Mutating a minibinder against the transcriptional regulator ybzH

The target was the HTH-type transcriptional regulator ybzH, represented by this sequence: MGENSLAHNGLADGGVGGDEPSKTGRGEAFIVGRMMVDQLKALASDTRLQIMTWLREPDTQFPPQAHGDPVGIGVCVSHIQHKAGLSPSTASTHLAILQRAELVCATRIGKWTYYRRNEPAIEALLDDIRRMV

The minibinder started out as: SSSSSSTISRILQIAENLLQPLFREANDADDDDDREEYRDLARDALRILFDFLARRLIGVDDVDPDAALEELIEKREEFERLQ

In silico complex, binder last:
């Protein structure tokens, strides 16, 4: 347990990644978890951040889908690909990166894959950052 | 690799490269005054990153990427001066 004094340590204690905080007993250390690092790396792309932004309003940002409610099931890969101006393989790579970071969820229906935001994970990421400021 | 991206990608690359060493100093610097300066700088860098990401991810997308980049570069320069 490192330093415990709130007056000496301030409120926004910090740490470097991992799950071994060694300095404070308050839980306000500067600790950057591996998930947060992976999520920030996944967002370090104009294209991927734009996809996340569009998926916030899937029923107004994308054309109507023949299958699947874009809000409940998600937006099909082809609509994301065309809006982003990407090849199919590049779009799939970007979406796989976001999915691996748990920022989006995929649902497969037949041969079509649909993506939607992982809202609980996005909220948790923002809450973690907010607690550190 | 990452430095070939747009302003947004640069923001996030600088933040990633800045935050871990900055947090290390904010926790571990020997001098109490230096450690508090590192902590203030860490909060500033996180605030810039939070404003940029939160506003874009939850629907308040007013943050100018160029301005956020300029602020992060200033925080990196401040970190370098404290070293």
């Amino acid at each position: 347990m490192g330093e415990n004094s709130l007056a000496h340590n301030g409120l926004a204690d910090g740490g470097v990644g991992g799950d071994e905080p060694s300095k404070t007993g308050r839980g306000e250390a500067f600790i950057v978890g591996r998930m947060m690092v992976d999520q920030l790396k996944a967002l370090a792309s104009d294209t991927r951040l734009q996809i996340m932004t569009w998926l916030r309003e899937p029923d107004t940002q994308f054309p109507p889908q023949a299958h699947g409610d874009p809000v409940g099931i998600g937006v099909c890969v082809s609509h994301i690909q065309h809006k982003a101006g990407l090849s199919p393989s590049t779009a799939s790579t970007h979406l796989a990166i976001l999915q691996r970071a748990e920022l989006v969820c995929a649902t497969r229906i037949g041969k079509w894959t649909y993506y939607r935001r992982n809202e609980p994970a996005i909220e948790a990421l923002l809450d973690d950052i907010r607690r550190m400021v | 690799s990452s430095s070939s991206s747009s302003t947004i990608s640069r923001i996030l690359q600088i933040a990633e490269n800045l935050l871990q060493p900055l947090f290390r100093e904010a926790n571990d610097a020997d001098d109490d005054d230096d450690r508090e300066e590192y902590r203030d700088l860490a909060r500033d860098a996180l605030r810039i990153l939070f404003d940029f990401l939160a506003r874009r991810l939850i629907g308040v997308d007013d943050v100018d990427p160029d301005a956020a980049l300029e602020e992060l570069i200033e925080k990196r320069e401040e970190f370098e001066r404290l070293q």

Every structure and every verdict on binding here came from prediction, not measurement.

We begin with Leu46Asp, in the binder's second helix, where leucine rested against the target's Met132. Judged against the running best, at this point the starting design, the variant's predicted hold was far looser. No reliable bound arrangement emerged, probably because a charged carboxylate is costly to bury against a nonpolar surface. Leucine stayed.

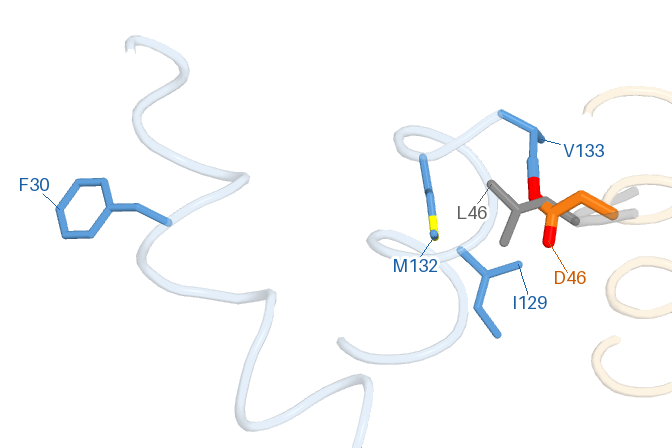
Leu46Asp is shown with the old side chain gray, the new one orange, and the target's Phe30, Ile129, Met132 and Val133 blue. The close-ups each come from a single predicted structure, whose polar contacts are dashed; the text counts only contacts that most of the models share.

Arg43Asn, a turn earlier, replaced an arginine that only grazed the target's Phe30, Met132 and Val133. The computed call was far worse. The binder could not be placed with confidence, a loss that such faint contacts did not explain, and arginine was kept.

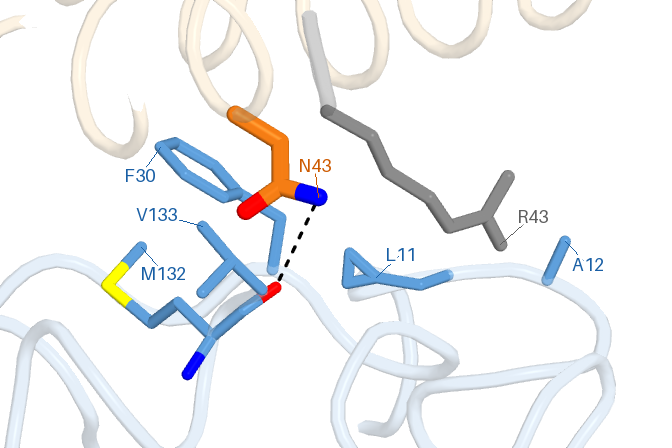
Arg43Asn appears with target residues including Phe30, Met132 and Val133.

Leu57Arg came farther along that helix. Leucine nestled against the target's Leu43, Met52 and Ile122, while its backbone hydrogen-bonded to the target's Arg117. Here the call was that predicted binding went sharply down. There was no convincing complex, which suggested that this greasy patch could not accommodate a charge. The mutation was dropped.

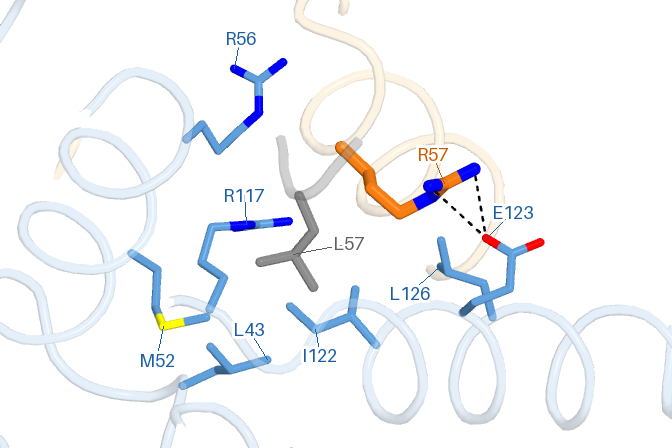
Leu57Arg is drawn with target residues including Leu43, Met52, Arg117 and Ile122.

The next variant combined Gln20Ile and Asn27Asp in the first helix with Leu46Gly. On the target, the glutamine brushed Val37, the asparagine brushed Phe30, and the leucine leaned on Met132. Its modelled binding underperformed the running best, and it was set aside with no dependable pose. Glycine may have weakened the helix, but no single mutation could be blamed.

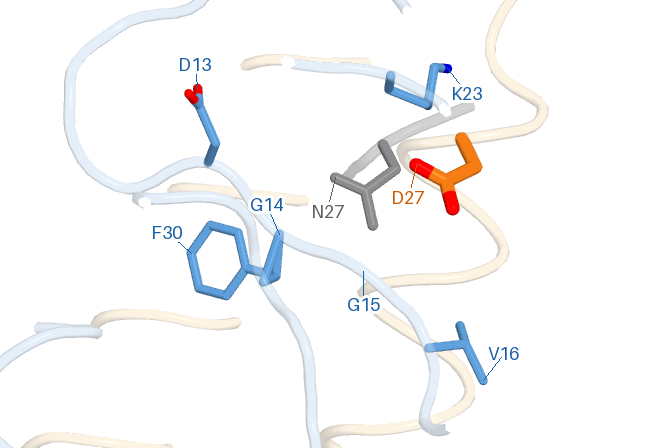
Asn27Asp, laid onto the earlier design's pose, is shown with target residues including Asp13, Lys23 and Phe30.

Arg43Met returned to the arginine that skimmed the target's Phe30, Met132 and Val133. With this mutation, the binder was expected to bind far less strongly. Again it could not be reliably positioned. Since neither a short polar side chain nor a long nonpolar one could stand in, arginine's charge may have mattered, and it stayed.

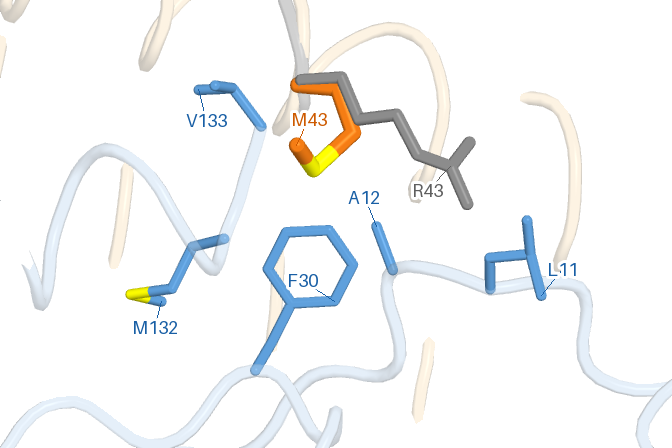
Arg43Met, laid onto the earlier design's pose, appears with target residues including Phe30, Met132 and Val133.

Glu16Leu changed a first-helix glutamate that lay against the target's Lys41. Compared with the running best, the variant's predicted hold was firmer, and it took over. Leucine touched both Leu40 and Lys41 on the target, the pose shifted, and the binder's Ser5 met the target's Asp46. Glutamate beside lysine looks attractive on paper, but lysine's stem is hydrocarbon, and together with the neighbouring leucine it probably suited a nonpolar partner.

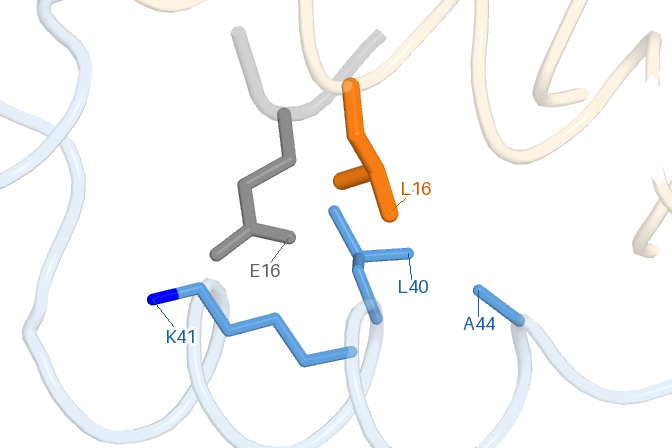
Glu16Leu is shown with the target's Leu40, Lys41 and Ala44.

Phe23Ala removed a first-helix ring that pressed on the target's Phe30, Val32 and Met132. The computed call was better, so alanine was carried forward. Of those partners, it kept only Phe30. The contacts alone did not explain the gain, though the ring may have crowded the interface.

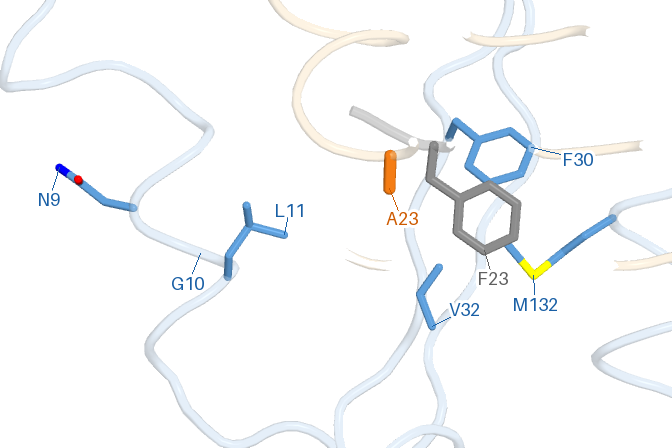
Phe23Ala appears with target residues including Phe30, Val32 and Met132.

Then came Leu16Ala, Ala23Ile and, in the second helix, Arg39Tyr. On the target, the leucine touched Leu40 and Lys41, the alanine touched Phe30, and the arginine touched Phe30 and hydrogen-bonded to the backbone of Glu28. The call was that predicted binding fell steeply, and none was kept. The new alanine hardly reached the target's Leu40, isoleucine met its Phe30 and Val32, and tyrosine held Phe30 without the hydrogen bond. The binder's Asn27 also lost its packing and hydrogen bond with the target's Phe30. Shrinking position 16 while enlarging 23 plausibly reversed the earlier gains, although the effects could not be separated.

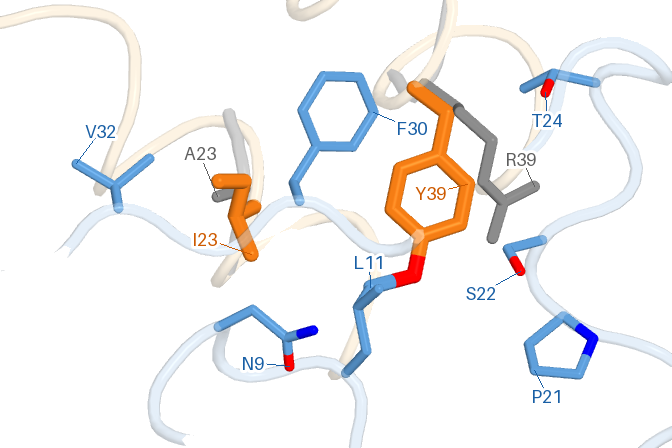
Arg39Tyr and Ala23Ile, with the old binder laid onto the new pose, appear with target residues including Phe30 and Val32.

Gln20Leu replaced a glutamine at the fringe of the target's Val32 and Val37. Its modelled binding paralleled that of the running best, which stood. The new leucine and the binder's Leu19 both settled onto the target's Val32, but this added nonpolar contact apparently counted for little.

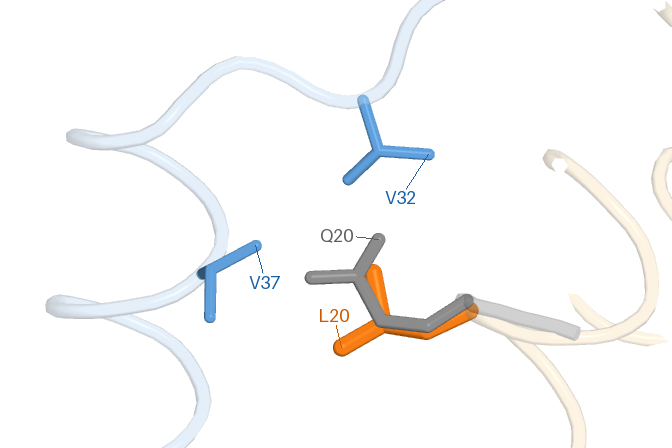
Gln20Leu is drawn with the target's Val32 and Val37.

Arg47Ala, Leu49Ile and Phe50Leu arrived together in the second helix. On the target, the arginine grazed Val133, the leucine met Leu40, and the phenylalanine covered Leu126, Ile129 and Arg130. So mutated, the binder was expected to bind about as strongly, and the variant was not adopted. Alanine rested on that valine, isoleucine only brushed the target's Leu40 and Ile129, and the new leucine kept all the ring's partners. Position 50 seemed not to require an aromatic ring.

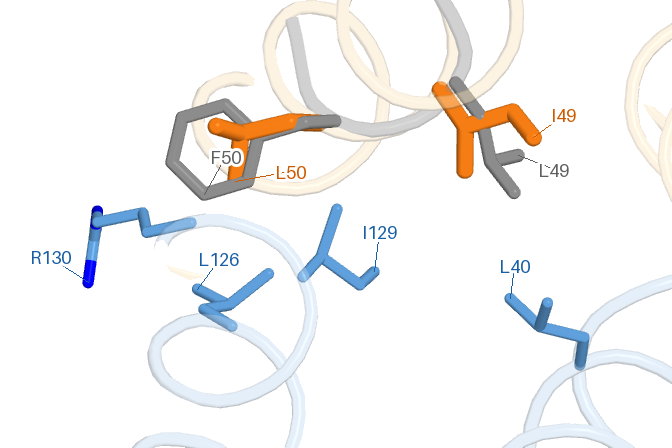
Phe50Leu and Leu49Ile are shown with the target's Leu40, Leu126, Ile129 and Arg130.

Leu46Ala trimmed a leucine that by now touched the target's Phe30, Ile129, Met132 and Val133. Set against the running best, the variant's predicted hold was firmer, and it went forward. Alanine retained only Met132. Elsewhere, the binder's Leu16, Arg43 and Leu49 gained the target's Val37, Phe30 and Ile129, respectively, while the binder's Leu57 lost the target's Leu43. Alanine perhaps let the helices settle, without aspartate's charge or glycine's flexibility.

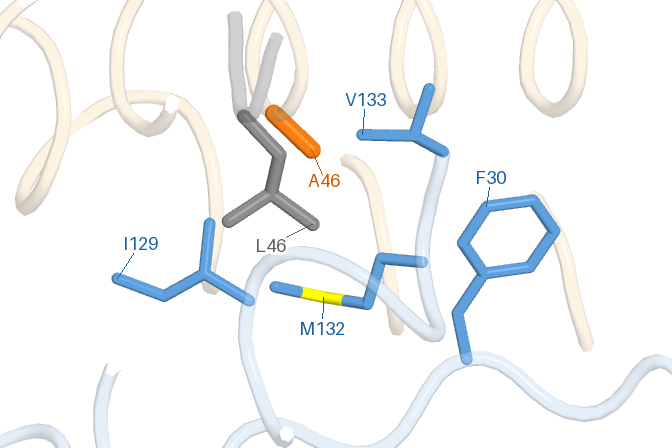
Leu46Ala appears with the target's Phe30, Ile129, Met132 and Val133.

Another variant joined Ser5Ala, Glu25Met and Arg39Glu. The serine, in a loop, touched the target's Asp46, and the first-helix glutamate had no lasting partner. The arginine lay on the target's Phe30 and held its Glu28 through a salt bridge and a hydrogen bond to the backbone. The computed call was no real difference, so none was retained. On the target, alanine kept Asp46, methionine found nothing steady, and the new glutamate kept only Phe30, on which the binder's Ala26 and Asn27 no longer rested. The salt bridge appeared dispensable.

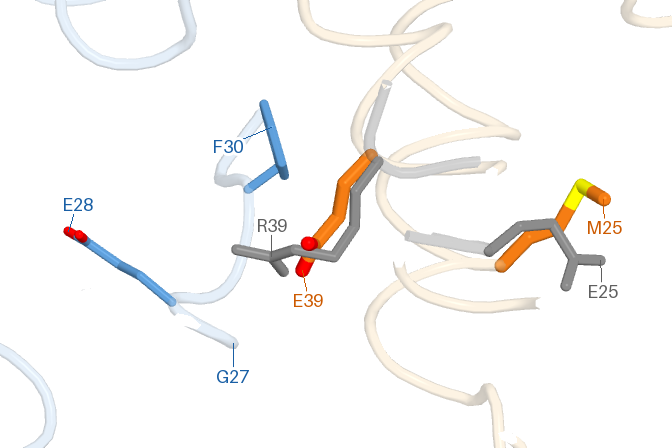
Arg39Glu and Glu25Met are drawn with the target's Gly27, Glu28 and Phe30.

Ile8Pro, Leu12Val and Gln20Val all fell in the first helix. On the target, the isoleucine skimmed Asp46 and Leu49, the leucine sat on Leu43 and Ala44, and the glutamine met Val37. Here the call was that predicted binding went up, and all three were kept. Proline made the same light contacts, the binder's Val12 added the target's Leu40, and its Val20 brushed the target's Val32 and Val37. The binder's Ser9 gained the target's Ala44 and Asp46, while binder residues Ser5, Ala26 and Arg56 lost contacts. Proline is best tolerated near a helix's start, and the mutations may jointly have reseated that end.

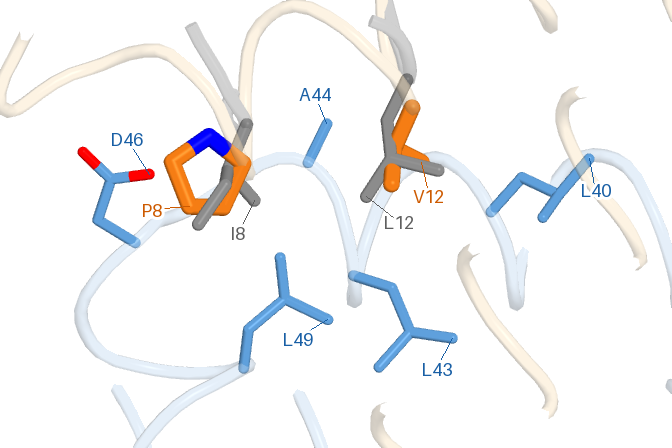
Leu12Val and Ile8Pro appear with the target's Leu40, Leu43, Ala44, Asp46 and Leu49.

Arg39Gln altered the arginine that hydrogen-bonded to the backbone of the target's Glu28. The variant's modelled binding roughly matched the running best, so arginine remained. Glutamine lay against the target's Phe30 instead, again suggesting that the link to Glu28 was optional.

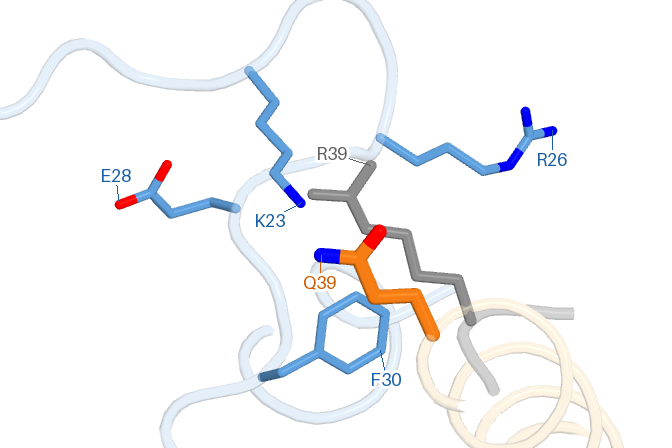
Arg39Gln is shown with the target's Lys23, Arg26, Glu28 and Phe30.

Asp30Glu, Ala42Phe and Phe50His followed. The aspartate, in a loop, had no stable contact. In the second helix, the alanine touched the target's Phe30, and the phenylalanine its Leu126, Ile129 and Arg130. With these mutations, the binder was expected to bind more strongly, and it became the running best. Glutamate stayed unengaged, histidine preserved the old ring's contacts, and the new phenylalanine spanned the target's Phe30, Val32 and Met132. The binder's Val20 also closed onto that valine. The ring at 42 may have filled the patch once covered from position 23 at a better angle, but it was never tested alone.

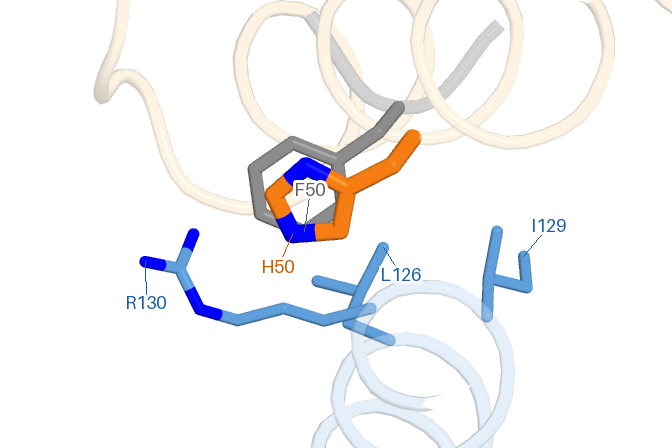
Phe50His appears with the target's Leu126, Ile129 and Arg130.

Leu19Tyr, in the first helix, came with Leu57Tyr and Ile58Thr in the second. Their old side chains touched, respectively, the target's Met132, its Met52 and Ile122, and its Leu126. Judged against the running best, the variant's predicted hold was looser, and it was discarded. The binder's Tyr19 added the target's Val32, Met36 and Leu40, but Tyr57 lost the target's Ile122 and the backbone hydrogen bond to its Arg117, and Thr58 merely grazed the target's Arg56. The binder's own Arg56 gained a hydrogen bond to the target's Thr53, while binder residues Val20 and Leu53 lost packing. More polar side chains at 57 and 58 probably suited that nonpolar patch poorly, though the three mutations were not separated.

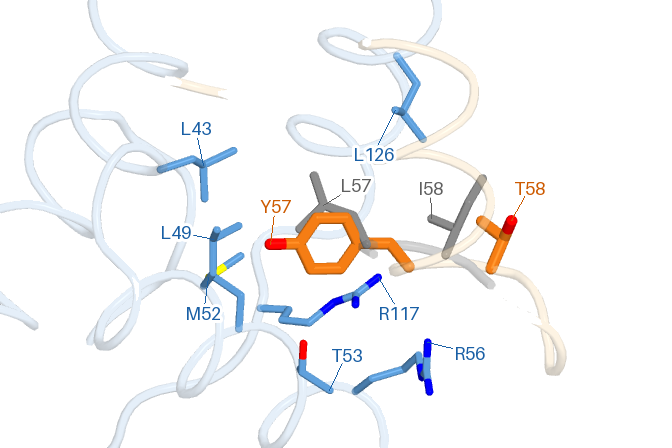
Leu57Tyr and Ile58Thr are drawn with target residues including Met52, Arg56, Arg117 and Leu126.

The best design overall carried Ile8Pro, Leu12Val, Glu16Leu, Gln20Val, Phe23Ala, Asp30Glu, Ala42Phe, Leu46Ala and Phe50His. It was predicted to bind far better than the start, with a confidently modelled interface, and its sequence was: SSSSSSTPSRIVQIALNLLVPLAREANDAEDDDDREEYRDLFRDAARILHDFLARRLIGVDDVDPDAALEELIEKREEFERLQ

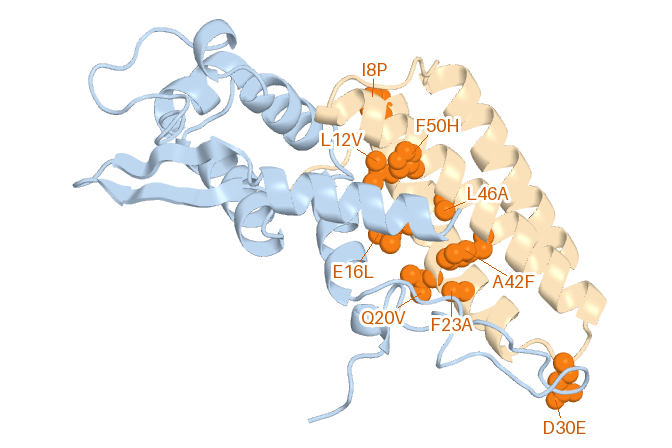
The whole final complex shows the target in pale blue and the binder in pale orange, with side chains that differ from the start as orange spheres.

So what did this target want? The predictions favored a largely nonpolar face across two helices. Leucine at binder position 16 covered the target's Val37, Leu40 and Lys41, with valine at 12 against its Leu40, Leu43 and Ala44. Leucine at 57 and isoleucine at 58 met the target's Met52, Ile122 and Leu126. Around the target's Phe30 and Met132, the predictions preferred alanine at binder positions 23 and 46 and, as part of a combination, phenylalanine at 42. Polar contacts lined the edges, where the binder's Ser4, Ser6 and Ser9 hydrogen-bonded to the target's Asp46, and its Asn27 to the target's loop at Arg26 and Phe30.

The predictions also favored keeping arginine at binder position 43, while allowing some variety at 20, 39 and 50. They disfavored aspartate at 46 and arginine at 57, along with the combinations that put glycine at 46, shrank 16 while enlarging 23, or made 57 and 58 more polar.